Mutations in a minibinder against TsaB

The target was tRNA (adenosine(37)-N6)-threonylcarbamoyltransferase complex dimerization subunit type 1, TsaB.

Target sequence: MRVLALDTSTSAVQAALVDLDDDELFLTAFRREVNARGHVERLAPFIEGCLADAGRTRADVDAVVSGVGPGPFTGLRVGMVTAAAFADGAGIPVYGVCSLDGIGGNTRGRALAATDARRKEIYWAVYDDGRREGEPQVCRPSELPETRADYAIGEGASKYAGELPMDAETEPVYPDLVKLVELAAPRLLAGAPSERLTPLYLRRPDAQPAAAPPAASA

Starting binder sequence: MKNLTKEERQKEVIKLLSEIIEEYKDEPDKKVKVELFDEENLVEFEANVNELKIIKKSLIQLFKFLSKD

Folding the sequences together gives this model.
Amino acid sequence: MRVLALDTSTSAVQAALVDLDDDELFLTAFRREVNARGHVERLAPFIEGCLADAGRTRADVDAVVSGVGPGPFTGLRVGMVTAAAFADGAGIPVYGVCSLDGIGGNTRGRALAATDARRKEIYWAVYDDGRREGEPQVCRPSELPETRADYAIGEGASKYAGELPMDAETEPVYPDLVKLVELAAPRLLAGAPSERLTPLYLRRPDAQPAAAPPAASA
Amino acid sequence: MKNLTKEERQKEVIKLLSEIIEEYKDEPDKKVKVELFDEENLVEFEANVNELKIIKKSLIQLFKFLSKD
């Protein structure tokens, strides 16, 4: 089956086509732009470009996998809304995956995966041979609890390397979209129902309902 | 109940976003809870007016791409 994978939870806007065949994963197209937060509307051209690079059309896509964070605000939401909109328009399922798992999920040993949460904070989790320990957390680098992680990875680790109690590796920095598809593979292979995408909020939202009625949605 | 085609849902999403942006144009920091695509591919999030403008622009580009084929 052919999967469109998206993640916009970091400073990178990323799209990929991944072929899933009997638990084997093949990256067939990939596009990334770093520091594209002011240009997140470019995600649709990235999807079009991935399809063109693979010699495919939107009708060839069987499912969508989207990173759901944690991540800062606008970029994450654009990615998730784009994933849902593509799936709705194509009549195919969409599945959400924790974006940190695309960073920590390919590691060996005991790693701290961290992304930039802004305001001098990191979103983080510990990975033991690629398996996440518990739920993602948010804190200041100086307030990181004892983790016993031997090294740190991800954009947050790079940004705060001098403030973390372990050495930061230069890579990976951004979520691996093939890993996100791998984590969704049981749902993809089972033909699970499409999922409701909700961002992983690590702080209480400070918001009020829209004045327009929700029933006006498609 | 009103069943919308996918194209009708796309237009309703753009209309909804435009109405929220206009309503909150003078409160740019206020976050609003938004739910889209109620049928099968629901997405739920909170955003302010400036974030909604970006989301709307991205969706217009996507819907143009989806309509070409």
């Amino acid at each position: 089956m052919r999967v469109l994978a998206l993640d916009t939870s970091t400073s990178a806007v990323q799209a990929a086509l991944v072929d899933l065949d009997d638990d084997e994963l093949f990256l067939t197209a990939f596009r990334r732009e770093v520091n594209a937060r002011g240009h997140v509307e470019r995600l649709a051209p990235f999807i079009e470009g991935c399809l063109a690079d693979a010699g495919r059309t939107r009708a060839d896509v069987d499912a969508v996998v989207s990173g759901v964070g944690p991540g800062p605000f606008t970029g994450l939401r654009v990615g998730m809304v784009t994933a849902a909109a593509f799936a709705d328009g194509a009549g195919i399922p969409v599945y959400g995956v924790c974006s940190l798992d695309g960073i920590g999920g390919n590691t060996r040993g005991r790693a701290l995966a961290a992304t930039d949460a802004r305001r001098k904070e990191i979103y983080w989790a510990v990975y033991d041979d690629g398996r996440r320990e518990g739920e993602p957390q948010v804190c200041r680098p100086s307030e990181l609890p004892e983790t016993r992680a031997d090294y740190a990875i991800g954009e947050g680790a790079s940004k705060y390397a001098g403030e973390l109690p372990m050495d930061a590796e230069t890579e990976p920095v951004y979520p691996d979209l093939v890993k996100l598809v791998e984590l969704a593979a049981p749902r993809l292979l089972a033909g699970a129902p499409s999922e409701r995408l909700t961002p992983l909020y690590l702080r209480r939202p400070d918001a009020q309902p829209a004045a327009a009625p929700p029933a006006a949605s498609a | 109940m009103k069943n919308l085609t996918k194209e009708e849902r796309q237009k309703e999403v753009i209309k909804l976003l435009s109405e929220i942006i206009e309503e909150y144009k003078d409160e740019p920091d206020k976050k609003v809870k938004v739910e889209l695509f109620d049928e099968e591919n629901l997405v739920e999030f909170e955003a302010n007016v400036n974030e909604l403008k970006i989301i709307k622009k991205s969706l217009i580009q996507l819907f143009k791409f989806l309509s070409k084929d």

All structures and effects on binding described here were computed, and none was measured in the laboratory.

The first design, E12Y+F65Y, was predicted to leave binding essentially unchanged. Binder Glu12 had only grazed target Ala218, and Tyr12 found no lasting partner. In the binder's second helix, Tyr65 kept the phenylalanine's contacts with target Glu48 and Leu51 and also reached Arg58, without evident benefit. The starting sequence remained the current lead.

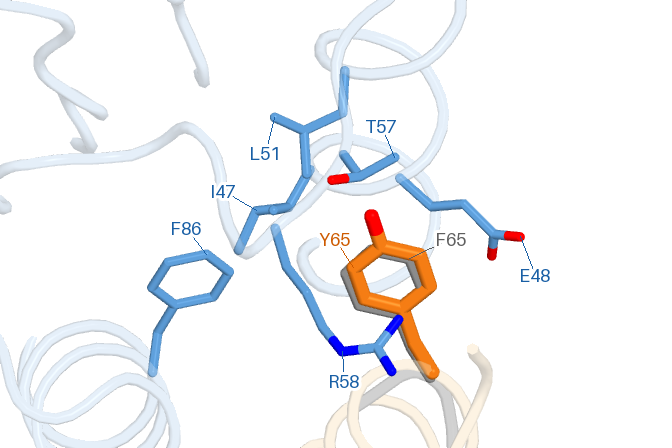
F65Y, with the old side chain in gray, the new one in orange, and target residues including Glu48, Leu51 and Arg58 in blue. Each close-up shows one of several predicted models, with close polar atoms joined by dashes; the text counts only contacts that most of the models share.

Q10V+E12K+F45S was predicted to impair binding severely, and no reliable complex emerged. Binder Gln10 and Glu12 had been peripheral, whereas Phe45, on the second strand, had rested against target Arg77, Val81 and Pro199. A small, polar serine could hardly cover that surface, making F45S the likeliest cause, though it was not tested alone.

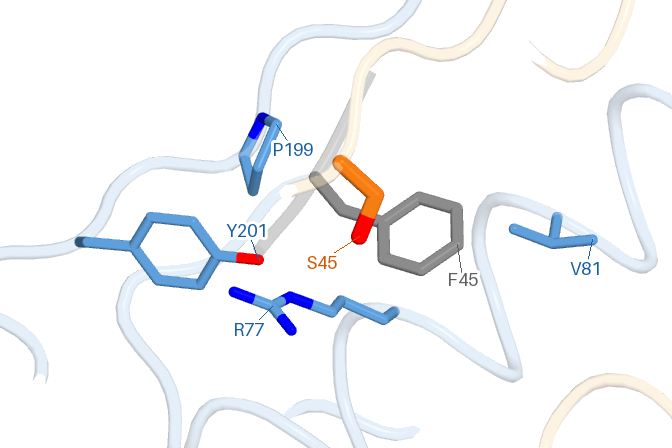
F45S beside target Arg77, Val81, Pro199 and Tyr201.

K6V+L62I+F65Y was predicted to improve binding and became the current lead. Binder Val6 still touched target Gly89 but lacked the lysine's hydrogen bond. Ile62 kept target Ala44 and Thr82 while giving up Ala85 and Phe86, and Tyr65 retained Glu48 and Leu51. These local changes did not explain the gain. It may have arisen along the target's C-terminal tail, where binder Val32 now met Pro214 and binder Lys33 met Ala215.

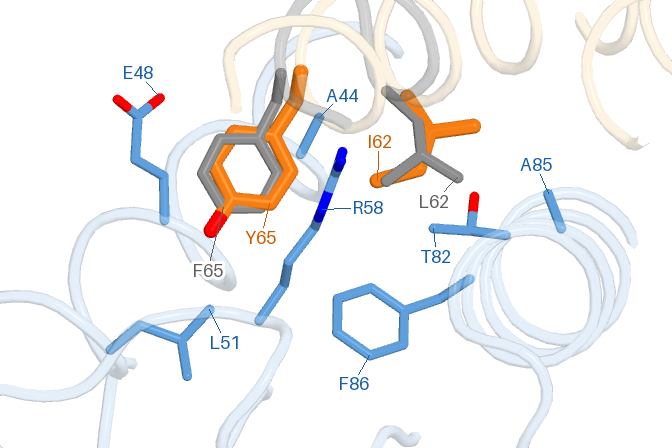
L62I+F65Y among target Ala44, Glu48, Leu51, Thr82 and Phe86.

With L42I+E44T+K68E, the prediction was for impaired binding. Binder positions 42 and 44 kept their backbone hydrogen bonds to target Leu197, but Thr44 offered target Arg196 only a hydrogen bond in place of a salt bridge. Near the binder's C terminus, Glu68 put a negative charge beside target Glu48, the lysine's former partner. Either lost charge pair could have been responsible.

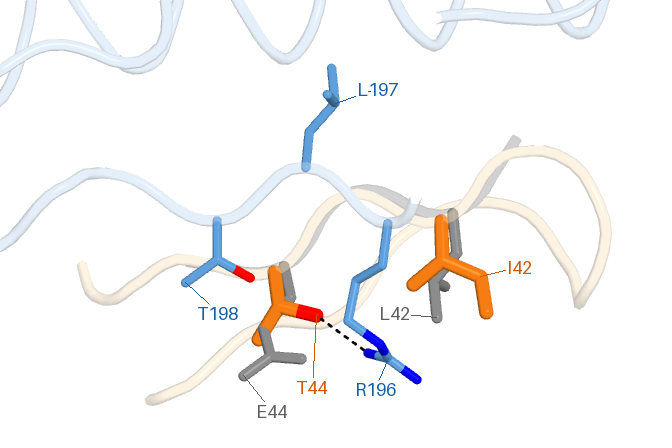
L42I+E44T alongside target Arg196, Leu197 and Thr198.

K33M+L42Y+L59V was also predicted to impair binding. Lys33, on the binder's first strand, had made backbone hydrogen bonds with target Pro214 and Ala216. With Met33 these were absent, as were tail contacts from binder Leu16 and Ile20. Tyr42 leaned on target Arg196, but the shorter Val59 scarcely reached target Val81. Both the released tail and the thinner hydrophobic contact were plausible costs.

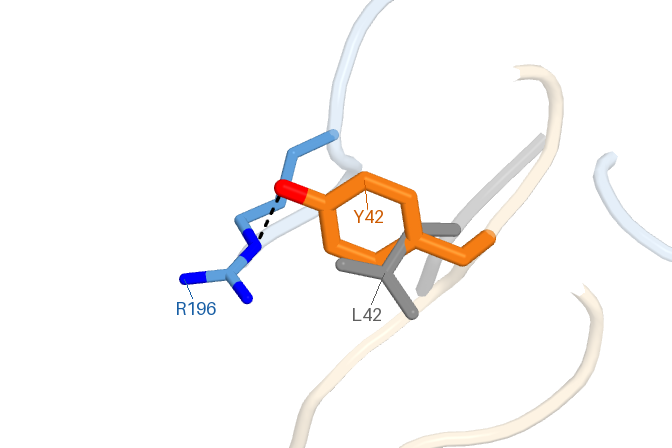
L42Y next to target Arg196.

K33P+I54V+L66M made no appreciable difference to predicted binding, so the current lead stood. Binder Pro33, which has no amide hydrogen for strand pairing, lost hold of the target's tail, and Val54 kept target Thr74 but not Val40. Meanwhile Met66, at the end of the second helix, spread beyond target Phe86 onto Arg58, Gly89 and Ala90. Gains and losses may have cancelled.

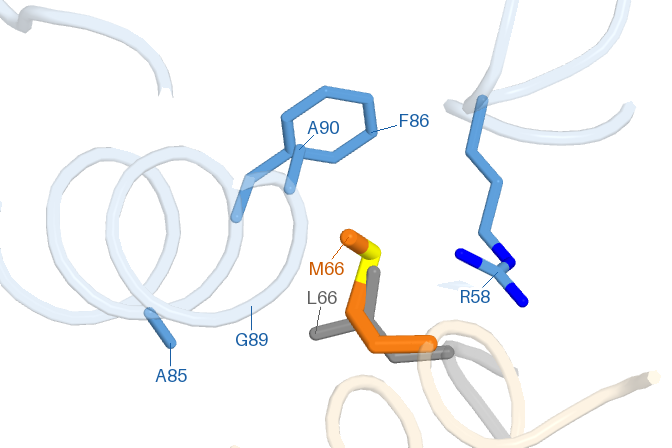
L66M with target Arg58, Phe86, Gly89 and Ala90.

For R9Q+K33E, a large impairment of binding was predicted. Arg9, in the binder's first helix, had formed a salt bridge with target Asp88, and the shorter, neutral glutamine made no persistent contact. Binder Glu33 lost the pairing with the tail, which also parted from binder Leu16. Two separate attachments thus disappeared together, probably explaining the size of the effect.

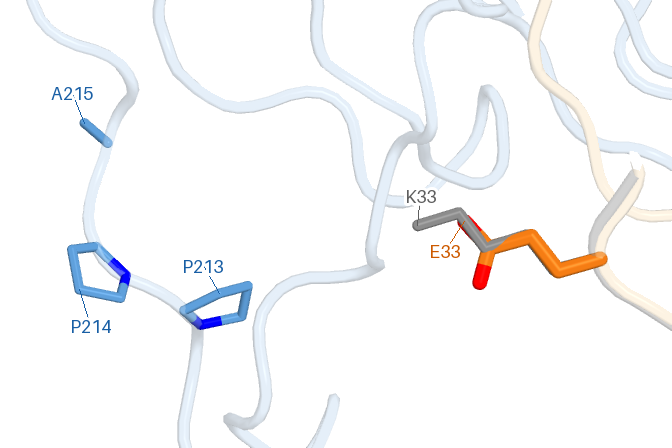
K33E near target Pro213, Pro214 and Ala215.

K31L+E35W+L66W was predicted to impair binding. Binder Leu31 removed a positive charge from beside target Arg77, and Trp66 covered target Arg58, Phe86, Gly89 and Ala90, both seemingly reasonable changes. However, binder Glu35 had been hydrogen bonded to target Ala216, Ser217 and Ala218, whereas Trp35 lay against Pro209 and Pro213. The binder also shifted on the target, making the blame hard to assign.

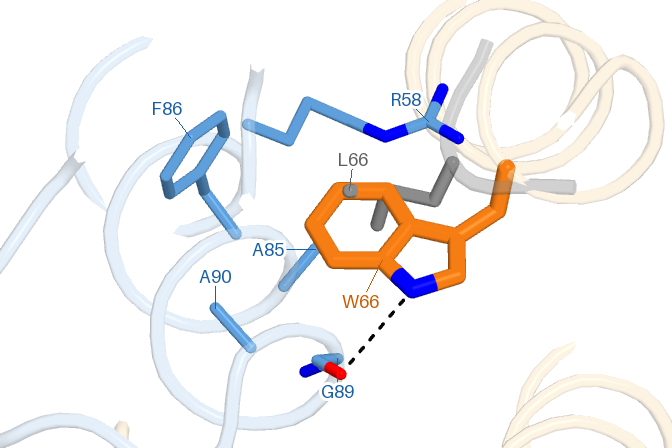
L66W with target Arg58, Phe86, Gly89 and Ala90.

The prediction for E19D+L66M was improved binding, and both mutations joined the current lead. Binder position 19 had no stable contact as either acid. Met66 preserved the backbone hydrogen bond to target Arg58 and again extended its side-chain contacts from Phe86 to Arg58, Gly89 and Ala90. The longer, flexible methionine probably fitted this patch better than leucine, although an indirect contribution from Asp19 could not be excluded.

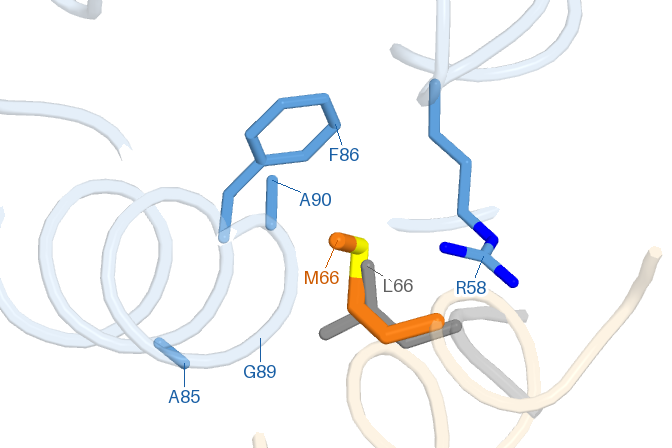
L66M amid target Arg58, Ala85, Phe86, Gly89 and Ala90.

L42I+E44T+Q61K was predicted to impair binding relative to this new lead. Binder Ile42 behaved much like leucine, while Lys61 touched target Glu41 but lost the glutamine's hydrogen bond to its backbone. Thr44 gave up the salt bridge to target Arg196 and the contacts with Thr198. This second setback with threonine suggested that glutamate's length and charge mattered, though L42I accompanied it both times.

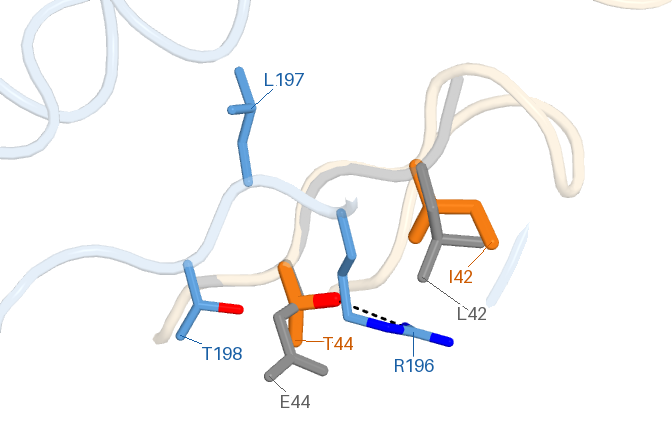
L42I+E44T facing target Arg196, Leu197 and Thr198.

With K33P+D38L, computed binding was again impaired. Leu38, in the loop between the binder's strands, settled against target Ala84, Ala85 and Asp88, but binder Glu39 now lay near the like-charged Asp88. Binder Pro33 and Leu16 both lost the target's tail. The added hydrophobic contact apparently did not make up for these changes.

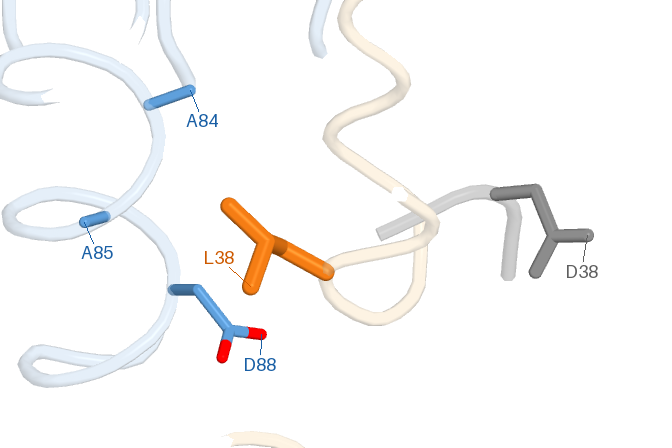
D38L by target Ala84, Ala85 and Asp88, with the old binder superimposed on the new pose.

E12Y+D38L was likewise predicted to impair binding. Binder Tyr12 found no regular partner, and Leu38 occupied the same patch as before. Even with Lys33 retained, binder Leu16 lost target Ala216, Ser217 and Ala218. Since E12Y had appeared in a neutral design, suspicion fell on D38L, which may have repositioned the loop at the tail's expense.

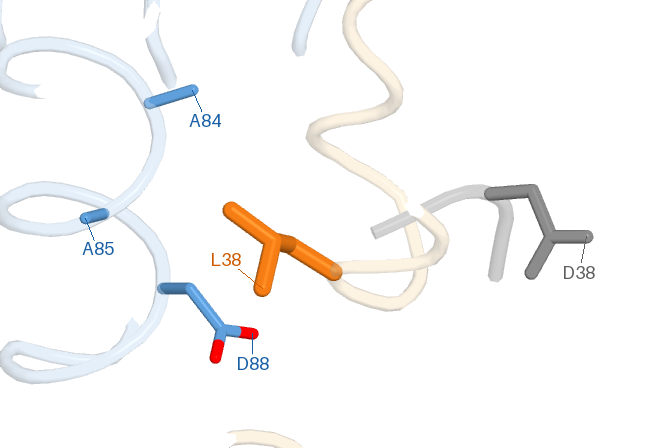
D38L and target Ala84, Ala85 and Asp88, with the previous binder overlaid on the new pose.

R9G+E35D+E40L was predicted to impair binding greatly. Binder Gly9 abolished the salt bridge to target Asp88, and glycine also tends to destabilize helices. Binder Leu40 reached Asp88 but could not complement its charge. The shorter Asp35 paired with target Arg196 and left the tail, so the design had lost the same two attachments as R9Q+K33E.

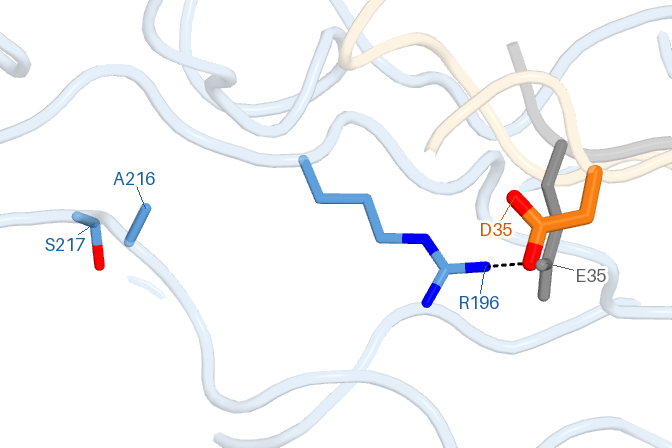
E35D with target Arg196, Ala216 and Ser217.

R9L+E44V+K68A sharply impaired predicted binding. Its three nonpolar side chains removed the binder's salt bridges to target Asp88, Arg196 and Glu48, respectively. Backbone hydrogen bonds from binder positions 44 and 68 survived, but the binder moved and its Leu16 lost the tail. The charge pairs probably helped to set its orientation.

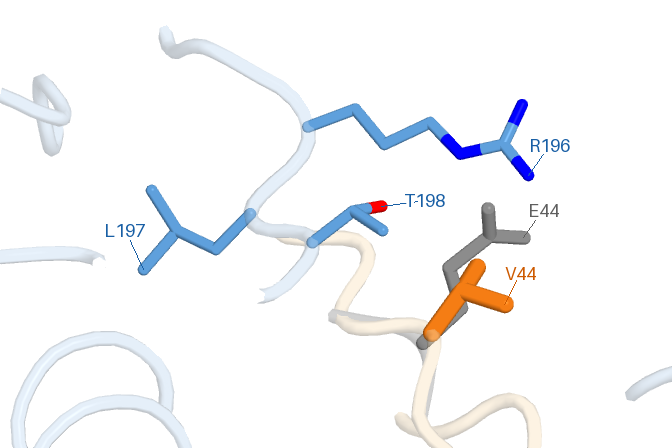
E44V beside target Arg196, Leu197 and Thr198.

E12Y+I54V left predicted binding about where it was and was not carried forward. Binder Tyr12 only brushed target Ala216 and Ser217, and Val54 touched target Thr74 as isoleucine had. Some tail contacts from binder Leu16, Ile20 and Lys30 disappeared, apparently at little cost.

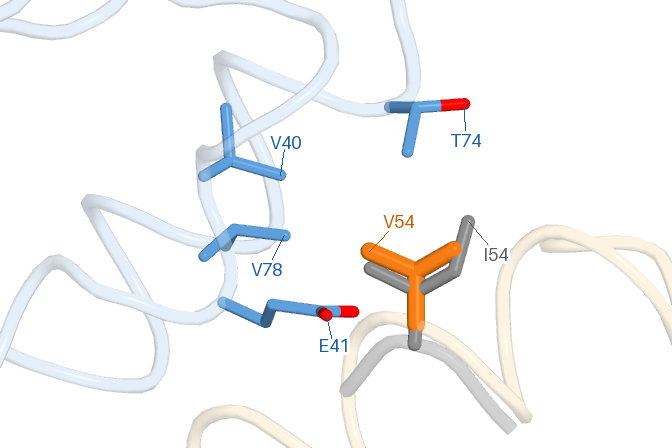
I54V near target Val40, Glu41, Thr74 and Val78.

The best design overall was therefore K6V+E19D+L62I+F65Y+L66M. It had a confidently modelled interface and was predicted to improve binding greatly over the start.

Final binder sequence: MKNLTVEERQKEVIKLLSDIIEEYKDEPDKKVKVELFDEENLVEFEANVNELKIIKKSLIQIFKYMSKD

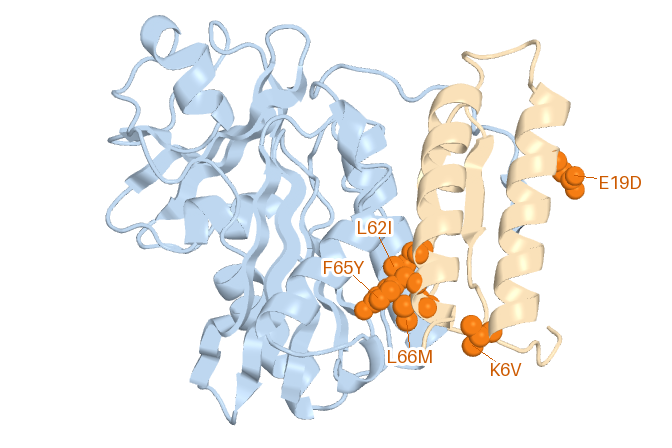
The final complex, with the target in pale blue, the binder in pale orange and the mutated side chains as orange spheres.

Taken together, the predictions favored a hydrophobic center flanked by complementary charges. Binder Phe37, Val43, Phe45, Ile55, Leu59, Ile62 and Phe63 covered the target helix around Val81 and Ala85, and designs that shrank position 45 or 59 fared worse. Flexible methionine appeared to suit position 66, against target Phe86, Gly89 and Ala90. Binder position 65 accepted phenylalanine or tyrosine, and position 54 isoleucine or valine.

Around that center, the favored designs paired binder Arg9 with target Asp88, binder Glu44 with target Arg196, and binder Lys68 with target Glu48. Every design that replaced Arg9 was predicted to bind far worse, although each carried other mutations. Backbone hydrogen bonds joined binder positions 42 and 44 to target Leu197, and binder Lys33 and Glu35 to the target's tail, with binder Leu16 alongside. Losing that tail usually, though not always, accompanied weaker predicted binding. The predictions thus argued against neutralizing or reversing the paired charges, disturbing the first strand's pairing, or placing leucine at binder position 38 for extra hydrophobic contact.